# Mutating a nanobody against an allophanate hydrolase C-terminal domain-containing protein

The target is an allophanate hydrolase C-terminal domain-containing protein from Actinomycetes.

Target sequence, possibly a single domain: MALMFFNGGAMRGEPLHHLLAGSPFVTTAKTAPKYRFYAVGDQCPALYPVSHGGASVTGEVYDVSLDALRDKVLPSEPHELELGVVELADGSSAFAMLLRRPYTSHVALRDITEIGDWRAFKASA

Starting nanobody, numbered sequentially along the chain: QLQLVESGGGLVQAGGSMRLSCAASRNITNFEVGWHRQAPGKQRELVAKIYQRYIEYADSVKGRFTISRDNTKNTVYLQMNSLKVEDTAVYYCAATNLYRRKEYWGQGTQVTVSS

A model of the two together, with the target as the first chain:
Amino acid sequence: MALMFFNGGAMRGEPLHHLLAGSPFVTTAKTAPKYRFYAVGDQCPALYPVSHGGASVTGEVYDVSLDALRDKVLPSEPHELELGVVELADGSSAFAMLLRRPYTSHVALRDITEIGDWRAFKASA
Amino acid sequence: QLQLVESGGGLVQAGGSMRLSCAASRNITNFEVGWHRQAPGKQRELVAKIYQRYIEYADSVKGRFTISRDNTKNTVYLQMNSLKVEDTAVYYCAATNLYRRKEYWGQGTQVTVSS
Repeated sequence: MALMFFNGGAMRGEPLHHLLAGSPFVTTAKTAPKYRFYAVGDQCPALYPVSHGGASVTGEVYDVSLDALRDKVLPSEPHELELGVVELADGSSAFAMLLRRPYTSHVALRDITEIGDWRAFKASA
Repeated sequence: QLQLVESGGGLVQAGGSMRLSCAASRNITNFEVGWHRQAPGKQRELVAKIYQRYIEYADSVKGRFTISRDNTKNTVYLQMNSLKVEDTAVYYCAATNLYRRKEYWGQGTQVTVSS
């Protein structure tokens, strides 16, 4: 099974959920407290792993087929993100979209790590 | 906020081609943009949509229609080839800001395919 952690538009009730193509919901989850969390151009969330000063980020885990990943999830990602691996709070690993290192100085980033939840950020905006 | 203006519609013979344009009043790079159509007496239906590199088509138009975008011109296109009489409809452009869940619609452009 290809477990993937989503923290933005592909979550249940979010506009891009259909891209999961009916992939089974596994669980709600948080990352380990090892990540900064950004809004890229206030349009999409992005995780970035750090050695210190990180927090846990809220999301959902799905069992995504490789076909759905190749044909739907990856093509829908903005240029600033890439496929990577995150550690979840329970110590397990999952795929996730991560901010690419060259974009960590991008002027359109907003650090929302204190919020740590995409739905909460959108509600506060 | 965001205004969308469709153009390129008109009368075309069956088997012909036509390109529709959807011009946005501002940058739509991170919007999901779709073409919809509504034939007389029918419900509006999705024809094609594009988000980043992800593209989706209705089954009825696959292989005949192509959606594309030019972000430097804030414009999304629908190239329609091998047109059929059943493609006759008003074509609408819609753009969705997925962050704010706000949907914007154009006023539509008529496409009439004659036999």

All structures and binding effects described here are computed, and none has been tested experimentally.

## Design 1: p.Gln52Lys

If the binder takes on p.Gln52Lys, its engagement with the target is predicted to be severely impaired. In the binder's CDR2, Gln52 rests against target Ser76, Glu77 and Pro78. The variant has no reliable pose, but the result suggests that a longer, positive side chain fits poorly despite the nearby glutamate. The starting design remains the running best.

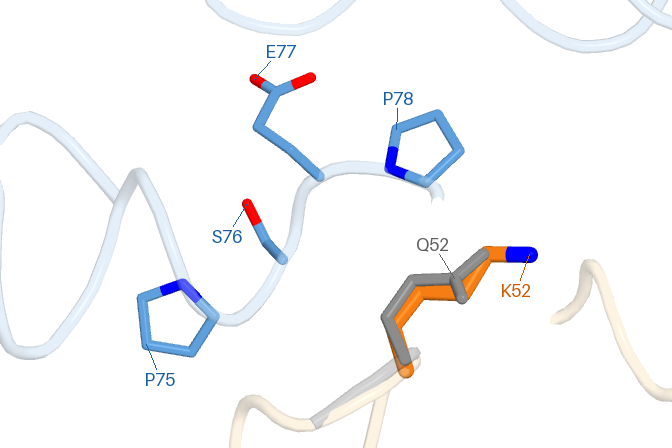
The p.Gln52Lys site, with the old side chain in gray, the new in orange, and target Pro75, Ser76, Glu77 and Pro78 in blue. Only one of the repeated predictions is pictured each time, with dashes for its possible hydrogen bonds; the text follows the consensus of the predictions, so the two can differ.

## Design 2: p.Tyr54Leu/p.Tyr99His

The p.Tyr54Leu/p.Tyr99His variant shows essentially unchanged predicted binding and is not kept. In CDR2, Leu54 retains the tyrosine's contacts with target Leu19, Lys72, Pro75 and Ser76, but loses a backbone hydrogen bond to Pro75. In CDR3, Tyr99 touches target Asp42, Gln43, Trp118, Phe121 and Lys122, whereas His99 meets only Gln43, hydrogen bonding to its backbone. That bond may offset some of the losses.

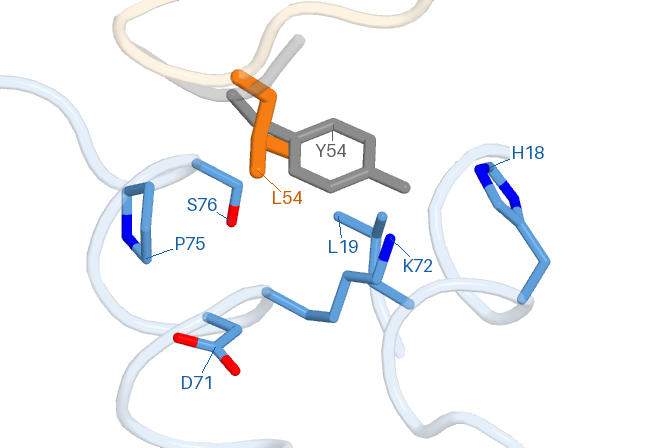
The p.Tyr54Leu mutation beside target Leu19, Lys72, Pro75 and Ser76.

## Design 3: p.Tyr54Arg/p.Tyr99Thr

The predicted affinity conferred by p.Tyr54Arg/p.Tyr99Thr falls far below that of the running best. Two binder rings that lie against the target give way to a charged chain and a short polar one. Lost packing is a plausible cause, but the complex cannot be modeled dependably, and neither mutation is isolated.

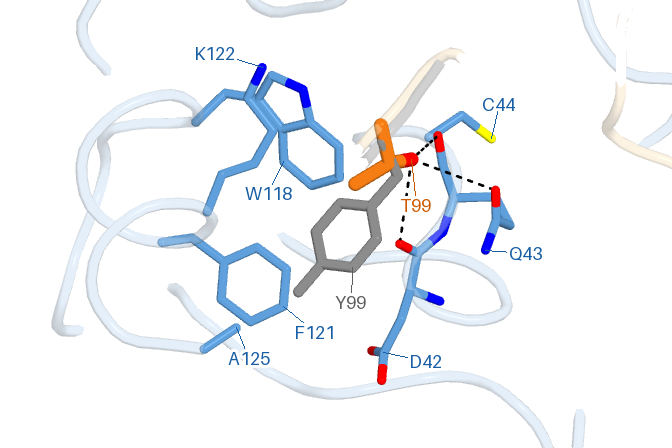
The p.Tyr99Thr mutation near target Gln43, Trp118, Phe121 and Lys122.

## Design 4: p.Arg53Phe

For p.Arg53Phe, the prediction is much weaker binding. Binder Arg53 donates a hydrogen bond to the backbone of target Leu74 and lies against Pro75, with which it also shares a backbone hydrogen bond. Phenylalanine has no side-chain donor, which may explain the loss, although its placement is uncertain.

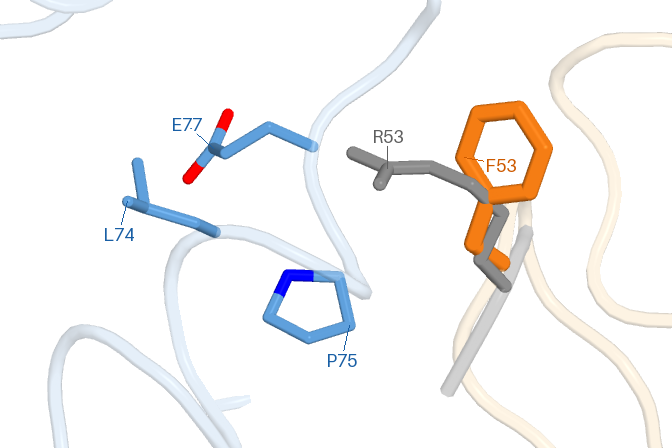
The p.Arg53Phe mutation with target Leu74, Pro75 and Glu77.

## Design 5: p.Arg53Phe/p.Tyr99Arg

Comparing p.Arg53Phe/p.Tyr99Arg with the running best gives the latter a large advantage in predicted binding. No credible pose emerges to show how binder Arg99 treats the tyrosine's former partners. Because p.Arg53Phe is very damaging alone, the result says little about position 99.

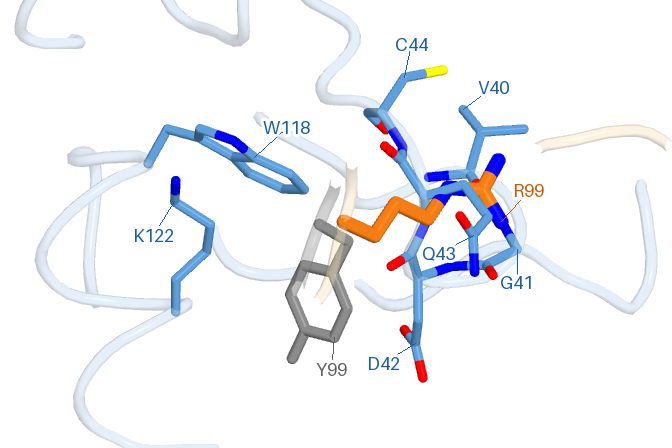
The p.Tyr99Arg mutation, overlaid on the earlier pose, near target Asp42, Gln43, Trp118 and Lys122.

## Design 6: p.Tyr99Asp

If the binder takes on p.Tyr99Asp, engagement is expected to be impaired. The new contacts are unresolved. Aspartate could in principle pair with target Lys122, but a small carboxylate is probably a poor replacement for a ring beside target Trp118 and Phe121.

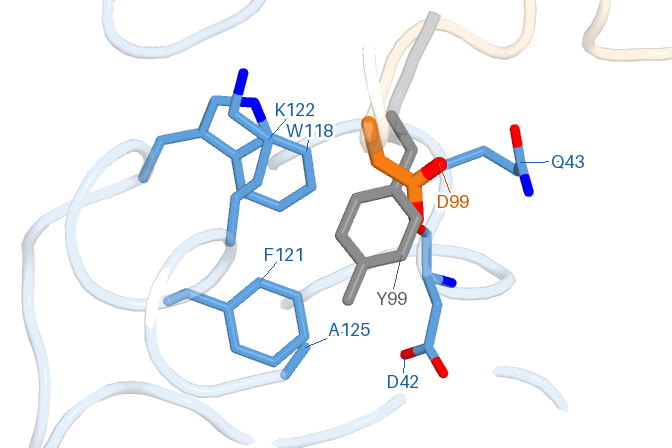
The p.Tyr99Asp mutation beside target Asp42, Trp118, Phe121 and Lys122.

## Design 7: p.Arg53Thr/p.Arg101Ile

The p.Arg53Thr/p.Arg101Ile variant shows far poorer predicted binding. Binder Arg101 forms a salt bridge with target Glu14, hydrogen bonds to the Gly13 backbone and touches Pro15. Isoleucine can make neither polar interaction, and binder Thr53 may be too short to reach target Leu74. With both changed and no trustworthy pose, the loss cannot be apportioned.

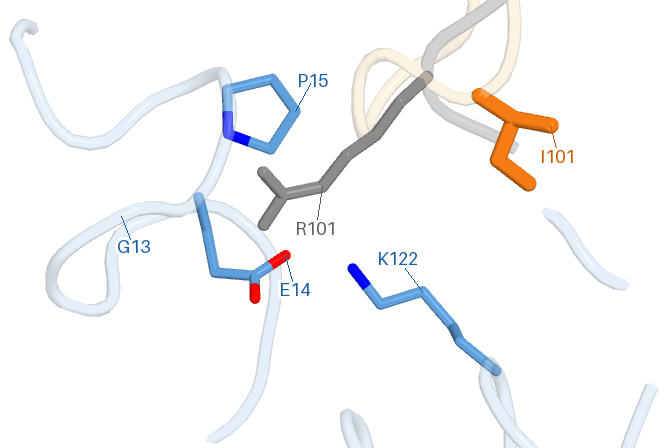
The p.Arg101Ile mutation, overlaid on the earlier pose, with target Gly13, Glu14, Pro15 and Lys122.

## Design 8: p.Tyr54His

The computed affinity conferred by p.Tyr54His trails that of the running best. The variant's binding geometry is unclear. Since leucine is tolerated here in design 2, albeit with a second mutation, the surface around target Leu19 and Pro75 may favor nonpolar bulk over a small, polar ring.

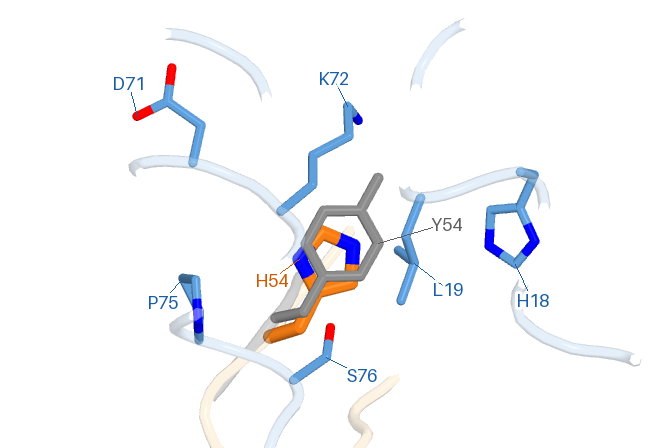
The p.Tyr54His mutation near target Leu19, Lys72, Pro75 and Ser76.

## Design 9: p.Tyr51Asn

For p.Tyr51Asn, the computed verdict is far worse binding. Binder Tyr51 lies across target Leu16 and Ser76. A short, polar asparagine probably cannot cover the leucine as the ring does, though there is no firm pose to confirm this.

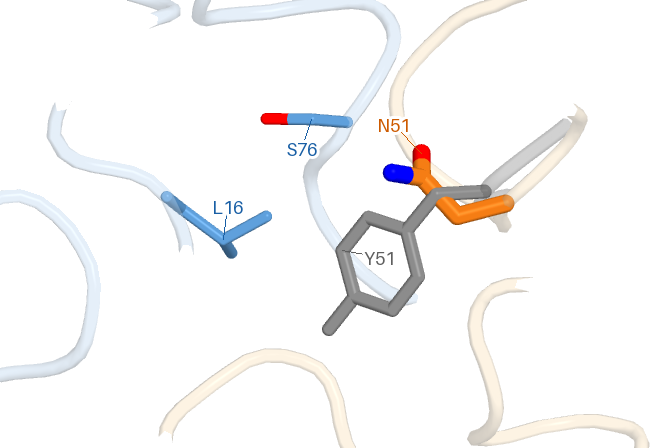
The p.Tyr51Asn mutation, overlaid on the earlier pose, beside target Leu16 and Ser76.

## Design 10: p.Leu98Phe

Set against the running best, p.Leu98Phe roughly ties in predicted binding and is not adopted. Both binder side chains meet target Pro15 and Leu16, suggesting that this nonpolar patch accepts either shape. Binder Arg101 loses its contacts with target Gly13 and Pro15 at no evident net cost.

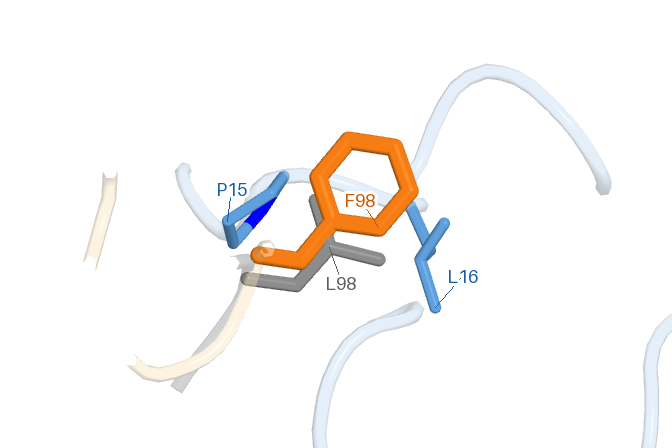
The p.Leu98Phe mutation with target Pro15 and Leu16.

## Design 11: p.Arg101Tyr

If the binder takes on p.Arg101Tyr, engagement is predicted to be largely preserved. Tyrosine still touches target Pro15 but gives up the Glu14 salt bridge and Gly13 hydrogen bond. It also removes a positive charge near target Lys122, which may compensate. The starting design is still the running best.

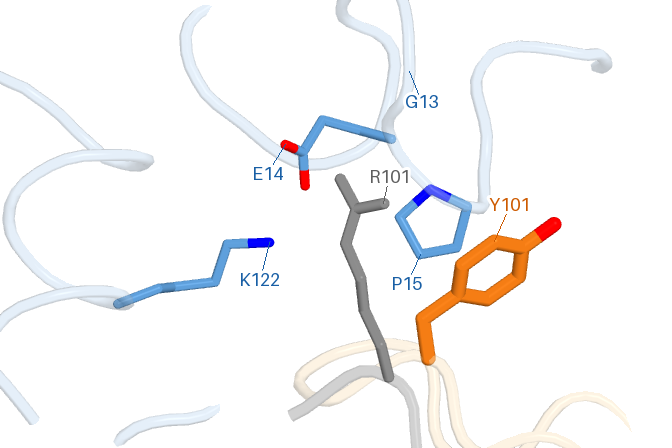
The p.Arg101Tyr mutation near target Gly13, Glu14, Pro15 and Lys122.

## Design 12: p.Asn30Tyr/p.Phe31Trp

The p.Asn30Tyr/p.Phe31Trp variant shows far better predicted binding and becomes the running best. In the binder's CDR1, Asn30 touches only target Gln43. Tyr30 also reaches Val40, Gly41, Pro78 and Glu80, hydrogen bonding to the last, as befits a broad ring with a polar tip. Binder residue 31 makes no persistent target contact before or after. The contacts thus point toward Tyr30, but Trp31 could help shape the loop, so the gain belongs to the pair.

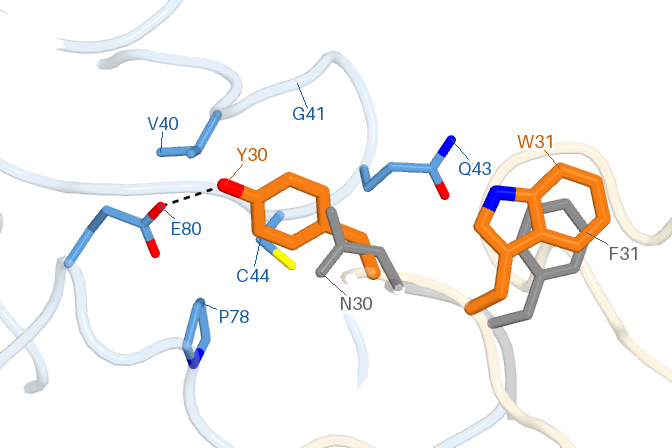
The p.Asn30Tyr/p.Phe31Trp mutations with target Val40, Gly41, Gln43, Cys44, Pro78 and Glu80.

## Design 13: p.Arg53Val

The predicted affinity conferred by p.Arg53Val lags far behind that of the new running best. The variant cannot be placed reliably, but valine's side chain cannot reproduce arginine's hydrogen bond to target Leu74. The improved CDR1 apparently does not make binder Arg53 dispensable.

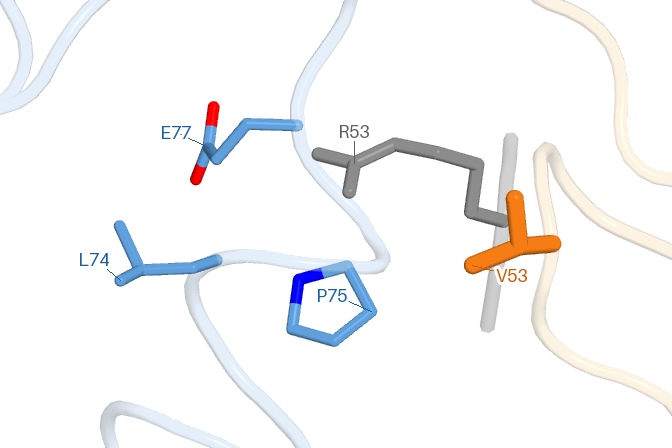
The p.Arg53Val mutation beside target Leu74, Pro75 and Glu77.

## Design 14: p.Glu56Ser/p.Leu98Asp

For p.Glu56Ser/p.Leu98Asp, the prediction is much poorer binding. Binder residue 56 has no lasting target contact in either form. Unlike leucine, binder Asp98 misses target Pro15, but it keeps Leu16, hydrogen bonds with Gly9, Trp118 and Lys122, and forms a salt bridge with Lys122. Elsewhere, binder Glu32 gains target Leu16 and His18, binder Tyr51 gains target Leu19, and binder Arg101 loses target Pro15.

The added contacts do not explain the decline. Stripping water from a carboxylate and placing it near target Glu14 may cost more than they repay, although p.Glu56Ser could also contribute.

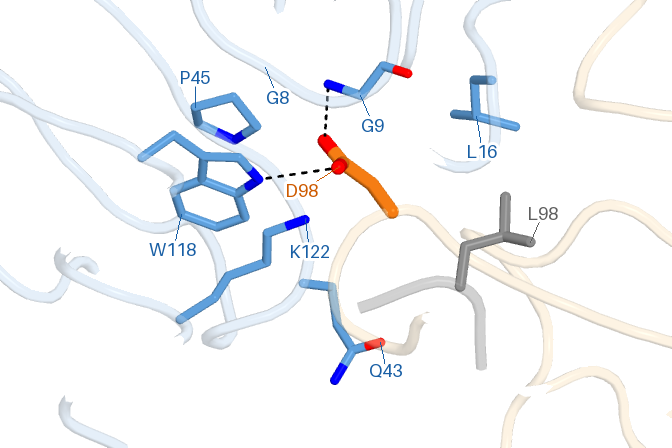
The p.Leu98Asp mutation near target Gly9, Leu16, Trp118 and Lys122.

## Design 15: p.Tyr99Phe

Between p.Tyr99Phe and the running best, the predicted binding advantage goes to the variant, which is carried forward. Before the change, binder Tyr99 touches target Gln43, Trp118 and Lys122. Phe99 keeps these and adds Phe121 and Ala125, while binder Tyr54 gains a hydrogen bond to target Lys72. Removing the hydroxyl plausibly lets the ring settle against this largely nonpolar, helical surface.

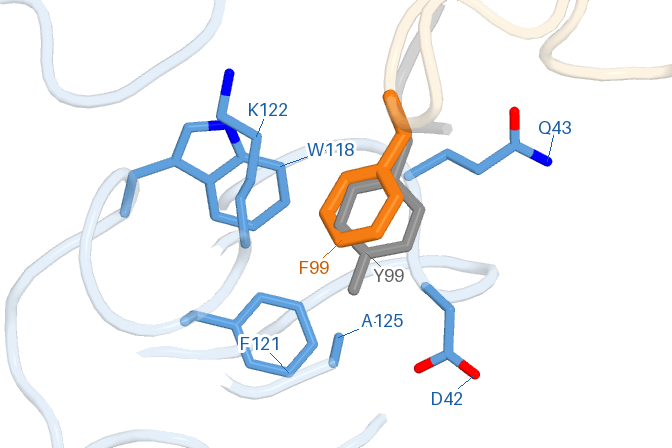
The p.Tyr99Phe mutation with target Gln43, Trp118, Phe121, Lys122 and Ala125.

## Design 16: p.Asn97His

If the binder takes on p.Asn97His, engagement is expected to weaken. Binder Asn97 only grazes target Gln43, whereas histidine rests against it and forms a hydrogen bond. However, binder Tyr30 loses a contact that it makes with target Cys44 in the running best, so the added bulk may disturb the neighboring fit.

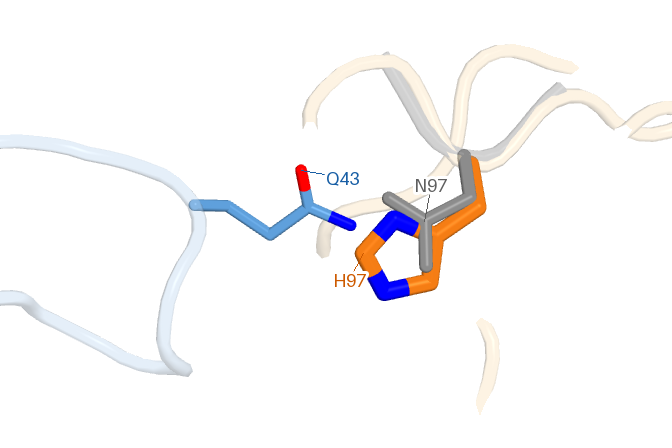
The p.Asn97His mutation beside target Gln43.

## Design 17: p.Arg53Glu/p.Tyr54Arg

The p.Arg53Glu/p.Tyr54Arg variant shows far poorer computed binding. No convincing complex is obtained. Binder Glu53 cannot donate arginine's hydrogen bond to target Leu74, and Arg54 puts a charge where a ring covered target Leu19 and Pro75. Either change could be responsible.

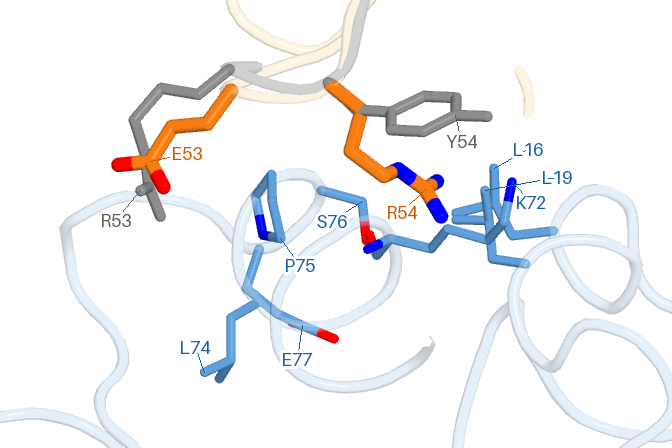
The p.Arg53Glu/p.Tyr54Arg mutations, overlaid on the earlier pose, near target Leu19, Lys72, Leu74 and Pro75.

## Design 18: p.Asn97Tyr/p.Phe99Tyr

The modeled affinity conferred by p.Asn97Tyr/p.Phe99Tyr trails that of the running best. Binder Tyr97 makes fuller contact with target Gln43, but Tyr99 loses target Trp118, Phe121 and Ala125. Binder Tyr30 gains a backbone hydrogen bond to target Gln43 while losing Cys44. Also gone are binder Tyr54's hydrogen bond to target Lys72 and binder Arg101's contact with target Pro15. The decline agrees with designs 15 and 16, without separating the two mutations.

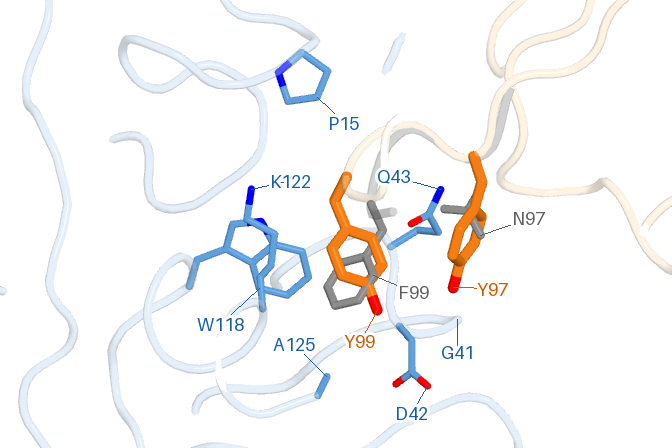
The p.Asn97Tyr/p.Phe99Tyr mutations with target Gln43, Trp118, Lys122 and Ala125.

## Design 19: p.Arg53Asn/p.Phe99Leu

For p.Arg53Asn/p.Phe99Leu, the computed verdict is worse binding. Binder Asn53 keeps the interactions with target Pro75 but loses the bond to Leu74. Binder Leu99 retains target Trp118, Phe121 and Lys122, trading packing against Gln43 and Ala125 for Asp42. Binder residues 97 to 99 gain hydrogen bonds to target Gln43, while Tyr30 loses target Cys44 and Tyr54 its bond to target Lys72. The missing Leu74 bond is a plausible cause, though Leu99 may share responsibility.

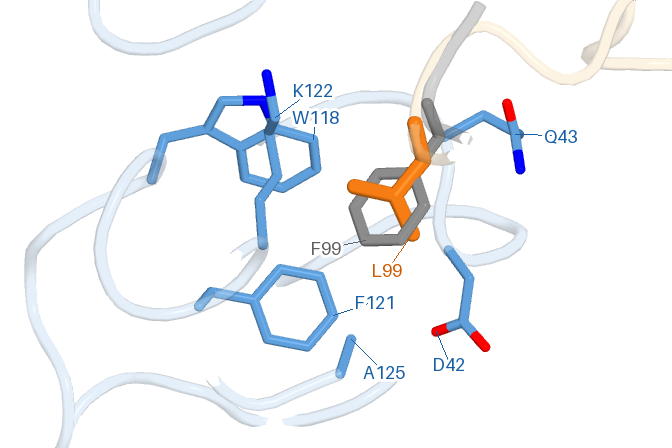
The p.Phe99Leu mutation near target Asp42, Gln43, Trp118, Phe121 and Lys122.

## What the target wants from a binder

The best design overall is p.Asn30Tyr/p.Phe31Trp/p.Tyr99Phe, which has a confidently modeled interface and is predicted to bind far better than the start.

Final sequence: QLQLVESGGGLVQAGGSMRLSCAASRNITYWEVGWHRQAPGKQRELVAKIYQRYIEYADSVKGRFTISRDNTKNTVYLQMNSLKVEDTAVYYCAATNLFRRKEYWGQGTQVTVSS

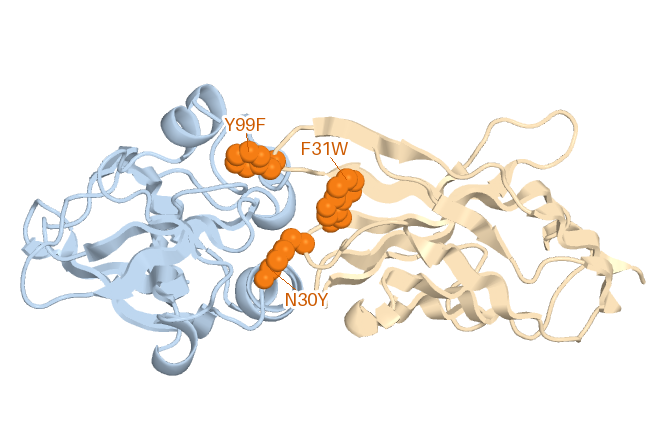
The whole final complex, with the target in pale blue, the binder in pale orange, and side chains that differ from the start as orange spheres.

In the binder's CDR1, the predictions favor Tyr30, introduced together with Trp31. Its ring spans target Val40 and Pro78, and it hydrogen bonds to Glu80.

In CDR2, they favor keeping Tyr51, Gln52, Arg53 and Tyr54 along the target stretch from Lys72 to Pro78. Position 53 appears to need a long hydrogen bond donor, since every design replacing its arginine fares worse. Positions 51 and 54 seem to need substantial nonpolar surface, and lysine is disfavored at 52.

In CDR3, they favor leucine or phenylalanine at 98, against target Pro15 and Leu16, and phenylalanine at 99, against target Trp118 and Phe121. Binder position 101 accepts arginine or tyrosine. The predictions argue against aspartate at 99, and probably at 98, and against enlarging Asn97 to a ring, even when a substitution adds hydrogen bonds.